# Side-chain recognition between an antibody Fv and a DUF3145 protein

The target was a DUF3145 domain-containing protein from Actinomycetes.

Target sequence: MQRRSTQGVVFVHACPKALCQHVDWALERVIGAPVSLSWAEQPAQHGAYRAEVAWTGATGTGAKLVAALKAWPMLRFEVTEEPSQGSDGERMMYVPGHGVFRAPMSANGDLMVSEQQLRHLAATSGSGESFRHGLDALLGAAWDDDLEVYRHAGDGAPISWLHQVV

Starting Fv, numbered sequentially along each chain: VH: EVQLVQSGAEVKKPGESLKISCKGSGYTFTDSAIGWVRQMPGKGLEWMGVIYLKYSPTRYSPSFQGQVTISADKSISTAYLQWSSLKASDTAMYYCARTRLRRSSYFYPWQFDVWGKGTTVTVSS VL: QSVLTQPPSASGTPGQRVTISCSGSSSNIQILFVYWYQQLPGTAPKLFIYRNNKRASGVPDRFSGSKSGTSASLAISGLRSEDEADYYCAALESNPTILVFGTGTKVTVL

A model of the two together, with the target as the first chain:
């Protein structure tokens, strides 16, 4: 079977100014092409910067990007890899305190949960509420809840909206 | 069927206010963003801005910041584009367009997969 | 902010391949996804290509997108009379993050 090219996005939501150039170099080393991101201030976190880049590379590059960036545990970032022939896509998120979230991703961008994970959750949940909380955990809710403010900060959101998202 | 239904053509004089609408149907409105696009007569497309409908933050093109207001009424699945004081140069076709939001928000708010038919605005003295 | 430059026109006979360029910069096309829209005369635009090279639902496989460096390209293989339209590229512009449309290309089928 022939190895396939795929694509995805890296979103760095929070990076200290001093590390921005180092992140560029780390991404360049993995992607194998020059990287010079347009870093902008992150309104959700004083002194932090954000940037995004679409990448093209071999299947499995998404995981390599995560491995390179998680060497800086204070970063907040997410990486997607689109499906390729013979491989699911993948969505990965990193948040300080929670670590790395990984789940398979469909072509439409939806997270996928296996039949076995669902059966296990149903078997170990004592109530509908317990099941719902467990499902949220499988879908990465703790990471999404943390990142949502970073994703939308500076999009004209009022301060009260930021509190609702968090 | 997923649709965006825009309000009818408008003929206005300079200095008048105007609010045009874009009603979404056939999908969960708050799982989307609505963008507004201007097309001046015989010209290309210009992105004006977007409203994210879950919590209603907005983002404007620098060329339109302070020139228009984008808003929504989620209870009736409707987004709006509003001018406080129209100019003759506002004469154009105005499209609304939808993008679906996924939990990976930055990957999708910019691909407009459903468009309204447009609202013609004519501003002349 | 940057401009996405397209040739004002392109033409071909039925069955020919037509390619439309979209020239951008290191602040848009090079770093983020490119999209393509078709606008038939008197109608709203329709999404044809998203995320560089993926065809939207219902779009024939004779349409393909690609990008390299700061430029993107839309190719129409086997040109047909119904392909006569205006075509716009679009991309995100960094700092601030906004959407930018290209200048547009009128495709004529001879």
């Amino acid at each position: 079977m022939q190895r396939r090219s795929t694509q995805g996005v890296v979103f760095v939501h929070a990076c200290p100014k001093a590390l921005c150039q180092h992140v560029d170099w780390a991404l360049e080393r993995v992607i194998g092409a020059p990287v010079s991101l347009s870093w902008a201030e992150q309104p959700a976190q004083h002194g932090a910067y954000r940037a995004e880049v679409a990448w093209t590379g071999a299947t499995g590059t998404g995981a390599k990007l995560v491995a390179a960036l998680k060497a800086w545990p204070m970063l907040r970032f997410e990486v997607t890899e689109e499906p390729s022939q013979g491989s699911d896509g993948e969505r990965m998120m990193y948040v300080p305190g929670h670590g790395v979230f990984r789940a398979p991703m469909s072509a439409n961008g939806d997270l996928m949960v296996s039949e076995q994970q669902l059966r296990h959750l149903a078997a170990t949940s004592g109530s509908g509420e317990s099941f719902r909380h467990g499902l949220d955990a499988l879908l990465g809710a703790a990471w999404d809840d943390d990142l949502e403010v970073y994703r939308h900060a500076g999009d004209g959101a009022p301060i009260s909206w930021l509190h609702q998202v968090v | 069927e997923v649709q965006l239904v825009q309000s009818g053509a408008e003929v206005k004089k300079p200095g008048e206010s105007l609010k045009i609408s874009c009603k979404g149907s056939g999908y969960t409105f708050t799982d989307s963003a609505i963008g507004w696009v201007r097309q001046m007569p015989g010209k290309g497309l210009e992105w004006m801005g977007v409203i994210y409908l879950k919590y209603s933050p907005t983002r404007y093109s620098p060329s339109f910041q302070g020139q228009v207001t984008i808003s929504a009424d989620k209870s009736i699945s409707t987004a709006y584009l509003q001018w406080s004081s129209l100019k003759a140069s506002d004469t154009a076709m105005y499209y609304c367009a939808r993008t679906r939001l996924r939990r990976s928000s930055y990957f999708y708010p910019w691909q407009f997969d459903v468009w309204g038919k447009g609202t013609t605005v004519t501003v002349s003295s | 902010q940057s401009v996405l430059t397209q040739p004002p026109s392109a033409s071909g006979t039925p069955g020919q391949r037509v390619t439309i360029s979209c020239s951008g910069s290191s602040s848009n096309i090079q770093i983020l996804f490119v999209y393509w829209y078709q606008q038939l005369p008197g109608t709203a635009p329709k999404l044809f290509i998203y995320r560089n090279n993926k065809r939207a639902s219902g779009v024939p496989d004779r349409f393909s997108g690609s990008k390299s460096g700061t430029s993107a390209s839309l190719a129409i293989s086997g040109l047909r009379s119904e392909d006569e339209a205006d075509y716009y590229c679009a991309a995100l512009e960094s700092n601030p993050t906004i959407l930018v449309f290209g200048t547009g290309t009128k495709v004529t089928v001879l």

All structures and binding effects here were predicted rather than measured, and experiments might show otherwise.

## 1. Light F33W

Light Phe33, in CDR-L1, rested against target Val9 and Ala54. After F33W, predicted affinity was far lower than for the starting Fv, which remained the baseline. The variant could not be placed reliably on the target. A patch of small hydrophobic side chains that suited a phenyl ring may have had no room for an indole.

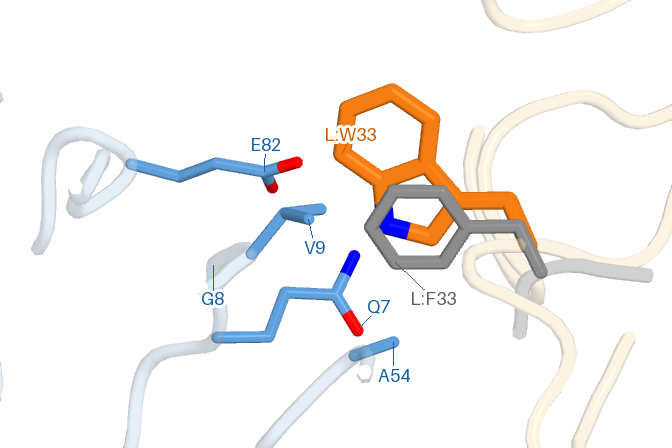
Light F33W overlaid on the earlier pose near target Val9 and Ala54, with the old side chain gray, the new one orange and target residues blue. These views use one predicted model apiece and draw its polar contacts as dashes; only those that persist from model to model count as bonds in the text.

## 2. Heavy T99S

Heavy Thr99, in CDR-H3, had no lasting contact with the target. In modelled binding, T99S held the advantage and became the baseline. The serine made no steady contact either, but heavy Arg102 now packed against target Asp110, while heavy Thr58 lost a backbone hydrogen bond to target Asp155. Removing a methyl group may have let the loop settle differently, though the contacts did not establish this.

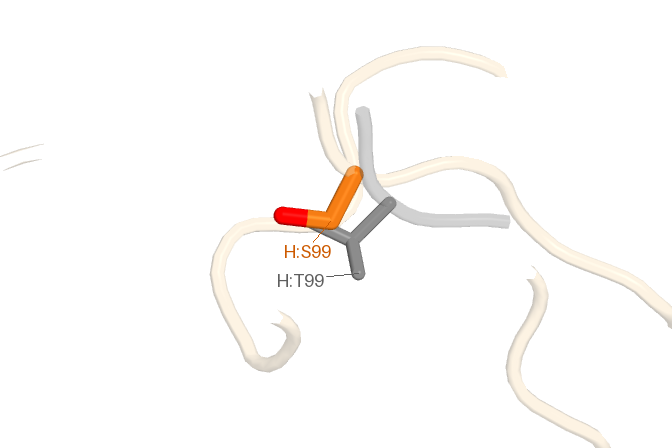
Heavy T99S, with no target residue near enough to draw.

## 3. Heavy S105I

Heavy Ser105, in CDR-H3, only grazed target Arg91. Computed binding was essentially unaffected by S105I, and the baseline stood. The isoleucine found no steady partner, so its added hydrophobic surface probably went unused.

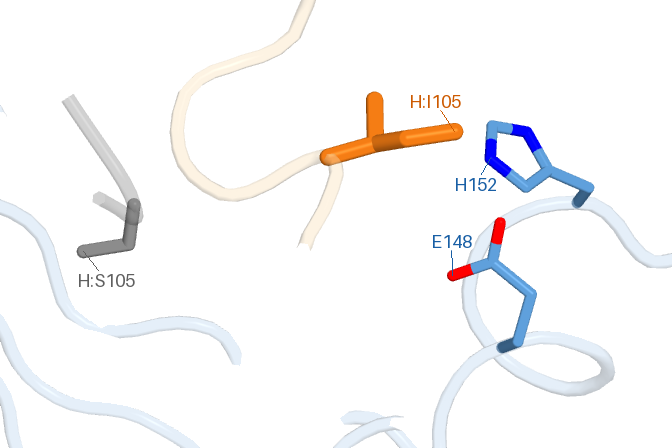
Heavy S105I near target Glu148 and His152, with the old binder overlaid on the new pose.

## 4. Heavy Y106S

Heavy Tyr106, in CDR-H3, had no persistent target contact in this baseline. The Y106S variant roughly tied on predicted affinity and was not kept. The serine was similarly unengaged. Heavy Arg102 gained packing against target Gly109, and heavy Arg103 lost a hydrogen bond to the backbone of target Leu139. The aromatic ring appeared dispensable.

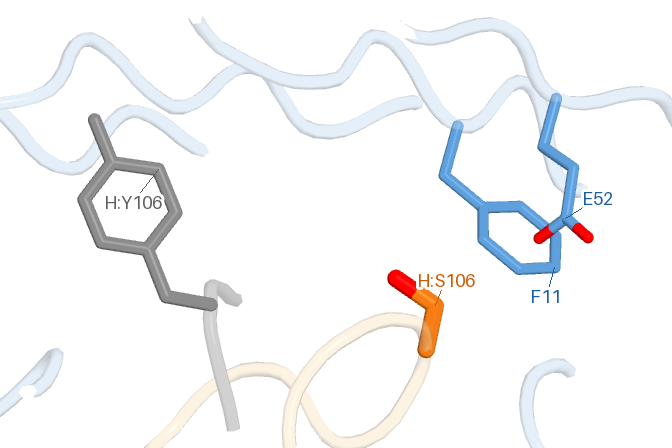
Heavy Y106S near target Phe11 and Glu52, with the old binder overlaid on the new pose.

## 5. Heavy Y108R

Heavy Tyr108, in CDR-H3, brushed target Val9. After Y108R, expected affinity was about the same, leaving the baseline in place. In a shifted pose, the arginine packed against target Phe11 and formed salt bridges with target Glu52 and Asp155. However, it lay near the positive target Arg50, and heavy Arg59 lost its own salt bridge to Asp155. The gains and costs may have cancelled.

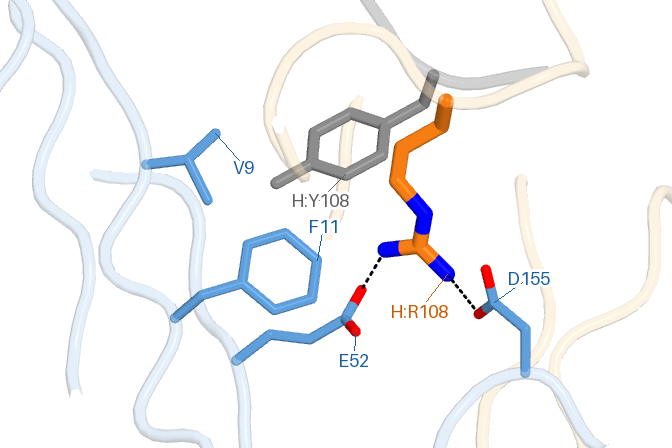
Heavy Y108R with target Val9, Phe11, Glu52 and Asp155.

## 6. Heavy Y108L

The same tyrosine, with its marginal contact to target Val9, was changed to leucine. In predicted binding, the advantage went to the baseline, and Y108L was dropped. The leucine held no steady contact, although heavy Thr58 regained its backbone bond to target Asp155 and light Asn95 packed against target Ala40. Unlike tyrosine or arginine, leucine has no polar tip, which may have mattered near target Glu52.

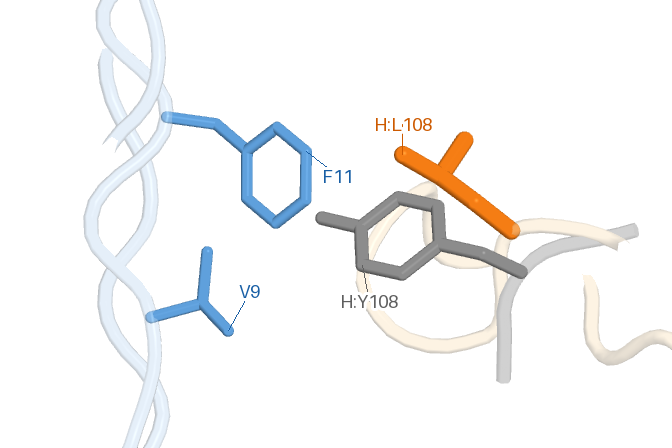
Heavy Y108L with target Val9 and Phe11.

## 7. Heavy T58N

Heavy Thr58, in CDR-H2, shared a backbone hydrogen bond with target Gly156. Modelled binding was diminished by T58N, so threonine stayed. The asparagine lost that bond, neighbouring heavy Pro57 came away from target His152, and heavy Arg103 and Ser104 also lost contacts. Because the bond belonged to the main chain, the branched threonine may have served by holding the backbone in a suitable shape.

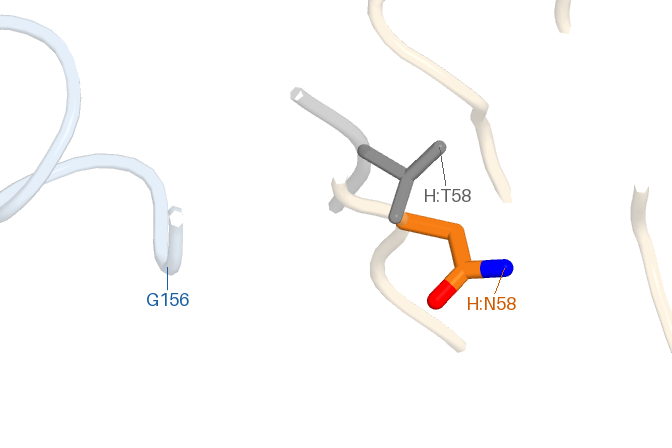
Heavy T58N with target Gly156.

## 8. Light T97R

Light Thr97, in CDR-L3, packed against target Glu52 and hydrogen-bonded to it. The T97R variant won on predicted affinity and became the baseline, with heavy T99S retained. The arginine formed a salt bridge with Glu52, lay against target Phe11 and reached the backbone of target Arg151 with a hydrogen bond. Greater reach and a complementary charge probably outweighed the nearness of target Arg50 and the loss of contacts at heavy Ser104 and light Arg51.

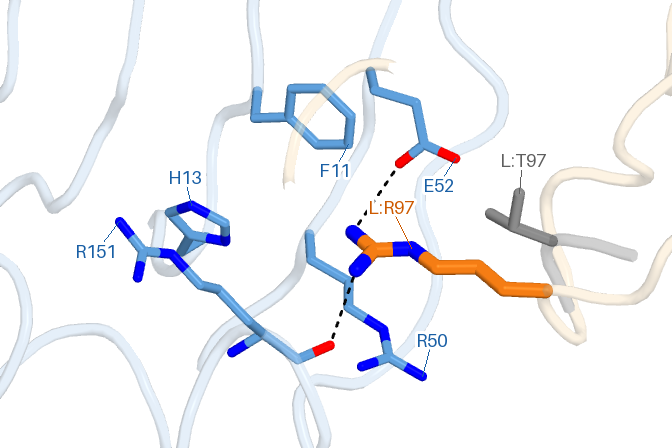
Light T97R with target Phe11, Arg50, Glu52 and Arg151.

## 9. Heavy Y106D

In the new baseline, heavy Tyr106 leaned against target Arg151. After Y106D, computed affinity was higher, and this edit joined the baseline. The aspartate had no steady target partner, but the pose shifted. Heavy Arg102 gained a salt bridge to target Glu148 and a backbone hydrogen bond to target Arg91, while also approaching Arg151. Light Arg97 moved away from target Arg50 and lost its bond to the Arg151 backbone.

The benefit appeared indirect. Serine here had made little difference, albeit in an earlier baseline, so the negative charge may have helped reorganize this arginine-rich loop.

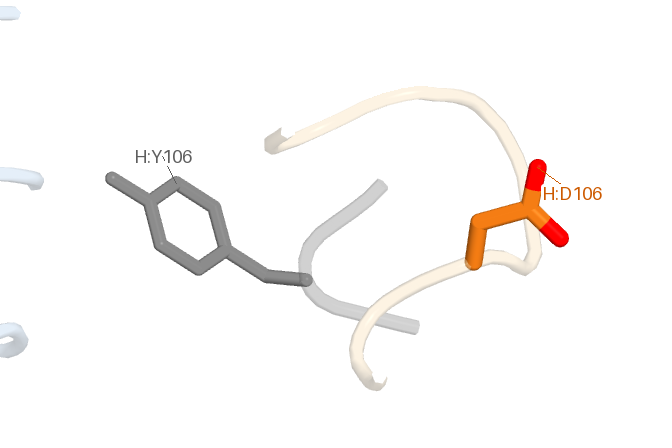
Heavy Y106D with the old binder overlaid on the new pose and no target residue near enough to draw.

## 10. Light K54H

Light Lys54, in CDR-L2, formed a salt bridge with target Glu82. The baseline had the advantage over K54H in modelled binding and was retained. Histidine still packed against Glu82 and hydrogen-bonded to it, but this shorter, mostly neutral side chain probably could not replace the charge pair. Heavy Ser105 also lost the contacts it had by then acquired with target Val9, Thr80 and Glu82, and light Arg97 returned toward target Arg50.

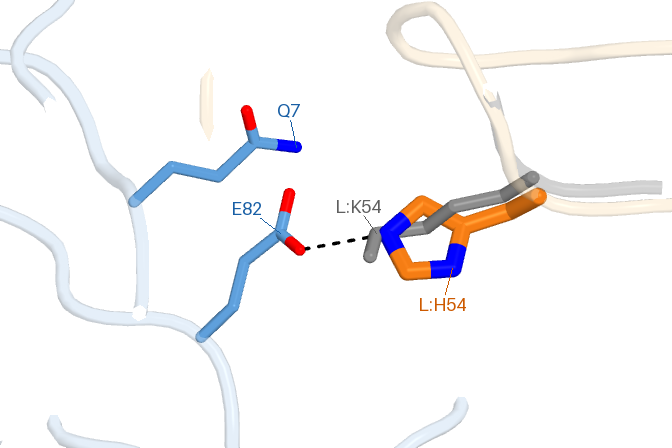
Light K54H with target Gln7 and Glu82.

## 11. Light N52T

Light Asn52, in CDR-L2, made only glancing contact with target Gln7. N52T diminished predicted binding and was set aside. The threonine had no steady target contact, and so small a change at the interface did not explain the result.

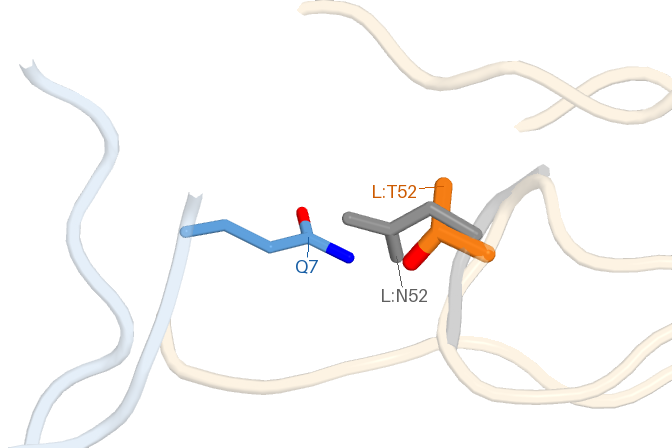
Light N52T with target Gln7.

## 12. Heavy F107Y

Heavy Phe107, in CDR-H3, lay across target Val9, Phe11, Glu78 and Thr80. Against the baseline, F107Y lost on expected affinity and was not adopted. The tyrosine kept Val9 and Thr80 and hydrogen-bonded to the latter, but left Phe11 and Glu78. As the pose shifted, heavy Arg102 traded its salt bridge with target Glu148 for one with target Asp110, which heavy Arg103 lost. Accommodating the hydroxyl apparently cost more than its hydrogen bond repaid.

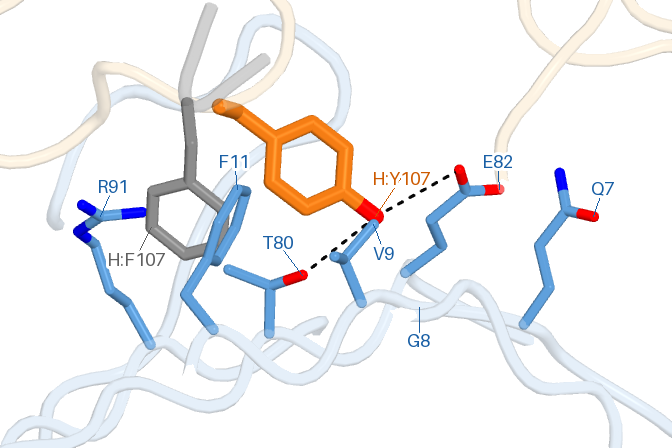
Heavy F107Y with target Val9, Phe11 and Thr80.

## 13. Heavy K54Y

Heavy Lys54, in CDR-H2, sat at the fringe of target Asp145. After K54Y, predicted affinity was lower, and the lysine stayed. The tyrosine found no steady partner, and the pose moved. Heavy Tyr55 gained a hydrogen bond to Asp145 and heavy Arg103 a salt bridge to target Asp144, but heavy Arg102 lost its bonds to target Arg91 and Glu148. The lysine may have helped orient the Fv beside this acidic helix without forming a firm salt bridge.

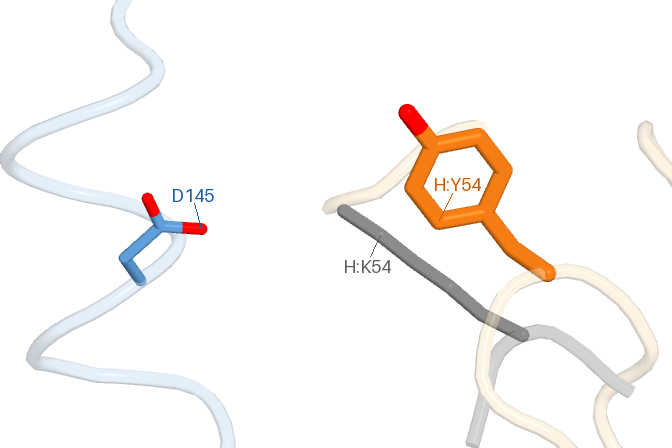
Heavy K54Y with target Asp145.

## 14. Heavy F107W

Heavy Phe107, seated on target Val9, Phe11, Glu78 and Thr80, was enlarged to tryptophan. Computed binding gave the advantage to the baseline, which kept its phenylalanine. The indole retained Phe11 and Glu78 but exchanged Val9 and Thr80 for target His13 and Arg151. Heavy Ser105 also lost hold of Val9 and Thr80. Tyrosine and tryptophan had each covered only part of the original patch, suggesting a site closely matched to a plain phenyl ring.

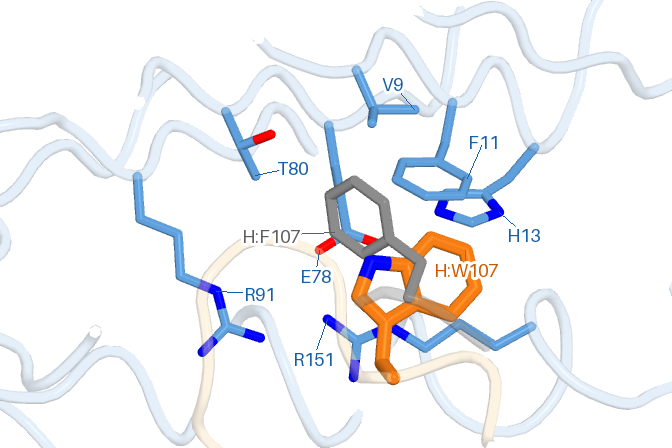
Heavy F107W with target Val9, Phe11, His13, Glu78, Thr80 and Arg151.

## 15. Heavy Y108R

Y108R was examined again in the current baseline, where heavy Tyr108 packed against target Phe11 and Glu52 and hydrogen-bonded to the latter. Modelled binding was diminished, and the tyrosine was kept. The arginine sat near the like charge of target Arg151 without forming a salt bridge, while heavy Ser105 and Phe107 lost contact with target Val9. The earlier tie probably did not carry over because the tyrosine was now well engaged and light Arg97 already supplied a positive partner for Glu52.

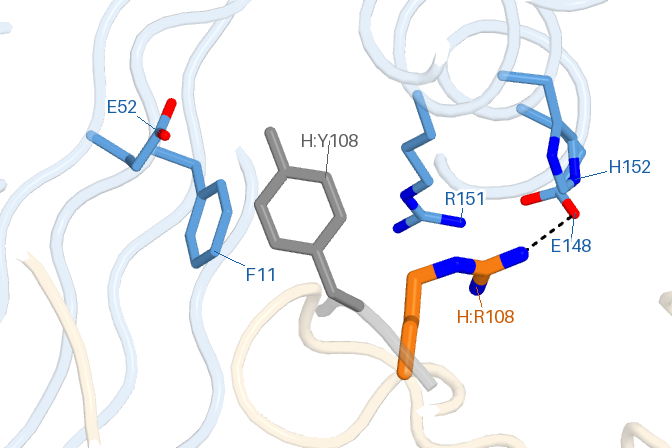
Heavy Y108R with target Phe11, Glu52 and Arg151.

## 16. Light R97M

Light Arg97 packed against target Glu52, formed a salt bridge with it and hydrogen-bonded to the backbone of target Ser38. Against the baseline, R97M lost heavily on predicted affinity and was discarded. No dependable binding pose emerged. Methionine is long and flexible but lacks both charge and a hydrogen-bond donor. Since threonine had bonded to Glu52 and arginine had improved on it, this position seemed to need a polar partner for the carboxylate.

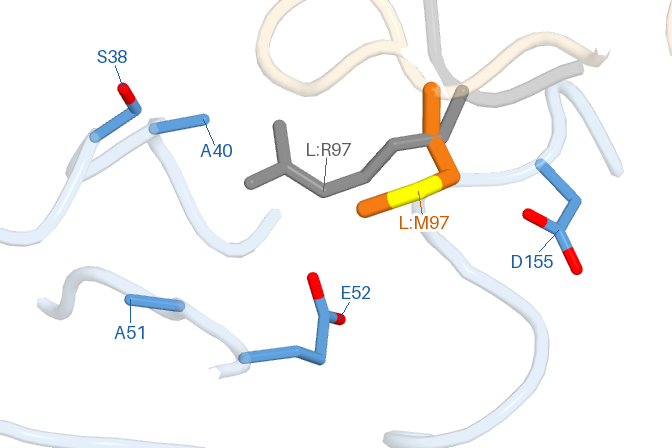
Light R97M with target Ser38 and Glu52.

## What the predictions favored

The best design combined heavy T99S, light T97R and heavy Y106D. Its predicted binding was far better than that of the starting Fv, and its interface was modelled with confidence.

Final sequence: VH: EVQLVQSGAEVKKPGESLKISCKGSGYTFTDSAIGWVRQMPGKGLEWMGVIYLKYSPTRYSPSFQGQVTISADKSISTAYLQWSSLKASDTAMYYCARSRLRRSSDFYPWQFDVWGKGTTVTVSS VL: QSVLTQPPSASGTPGQRVTISCSGSSSNIQILFVYWYQQLPGTAPKLFIYRNNKRASGVPDRFSGSKSGTSASLAISGLRSEDEADYYCAALESNPRILVFGTGTKVTVL

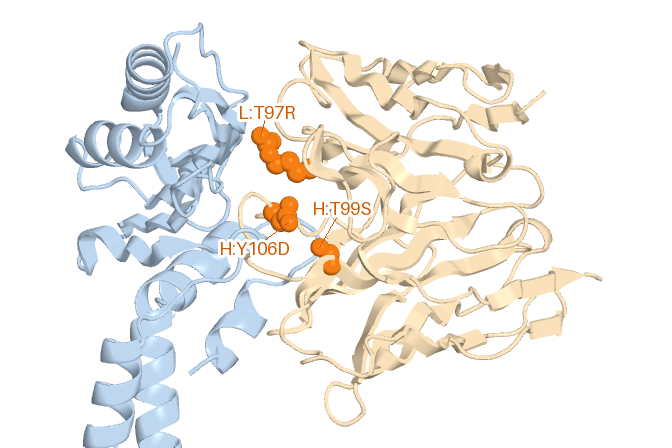
The final complex, with the target pale blue, the binder pale orange and the side chains changed from the start as orange spheres.

On the target's strands, the predictions favored closely fitted phenyl rings: light Phe33 on target Val9 and Ala54, and heavy Phe107 on target Val9, Phe11, Glu78 and Thr80. Beside them, heavy Tyr108 supplied a ring for target Phe11 and a hydroxyl for target Glu52.

Around this core, they favored positive side chains facing the target's acids, notably light Arg97 at Glu52 and light Lys54 at Glu82. The final model also paired light Arg51 with target Glu82, heavy Arg59 with target Asp155, heavy Arg100 and Arg103 with target Asp110, and heavy Arg102 with target Asp144 and Glu148. Heavy Tyr52, Tyr55 and Pro57 covered the surface around target His152 and Trp161. These further contacts were not tested by direct edits.

Residues with little side-chain contact mattered too. The models preferred serine at heavy 99, aspartate at heavy 106, lysine at heavy 54, threonine at heavy 58 and asparagine at light 52. They argued against enlarging either phenyl ring, removing the positive partners of target Glu52 and Glu82, or trading a well-seated tyrosine for another positive charge near target Arg151.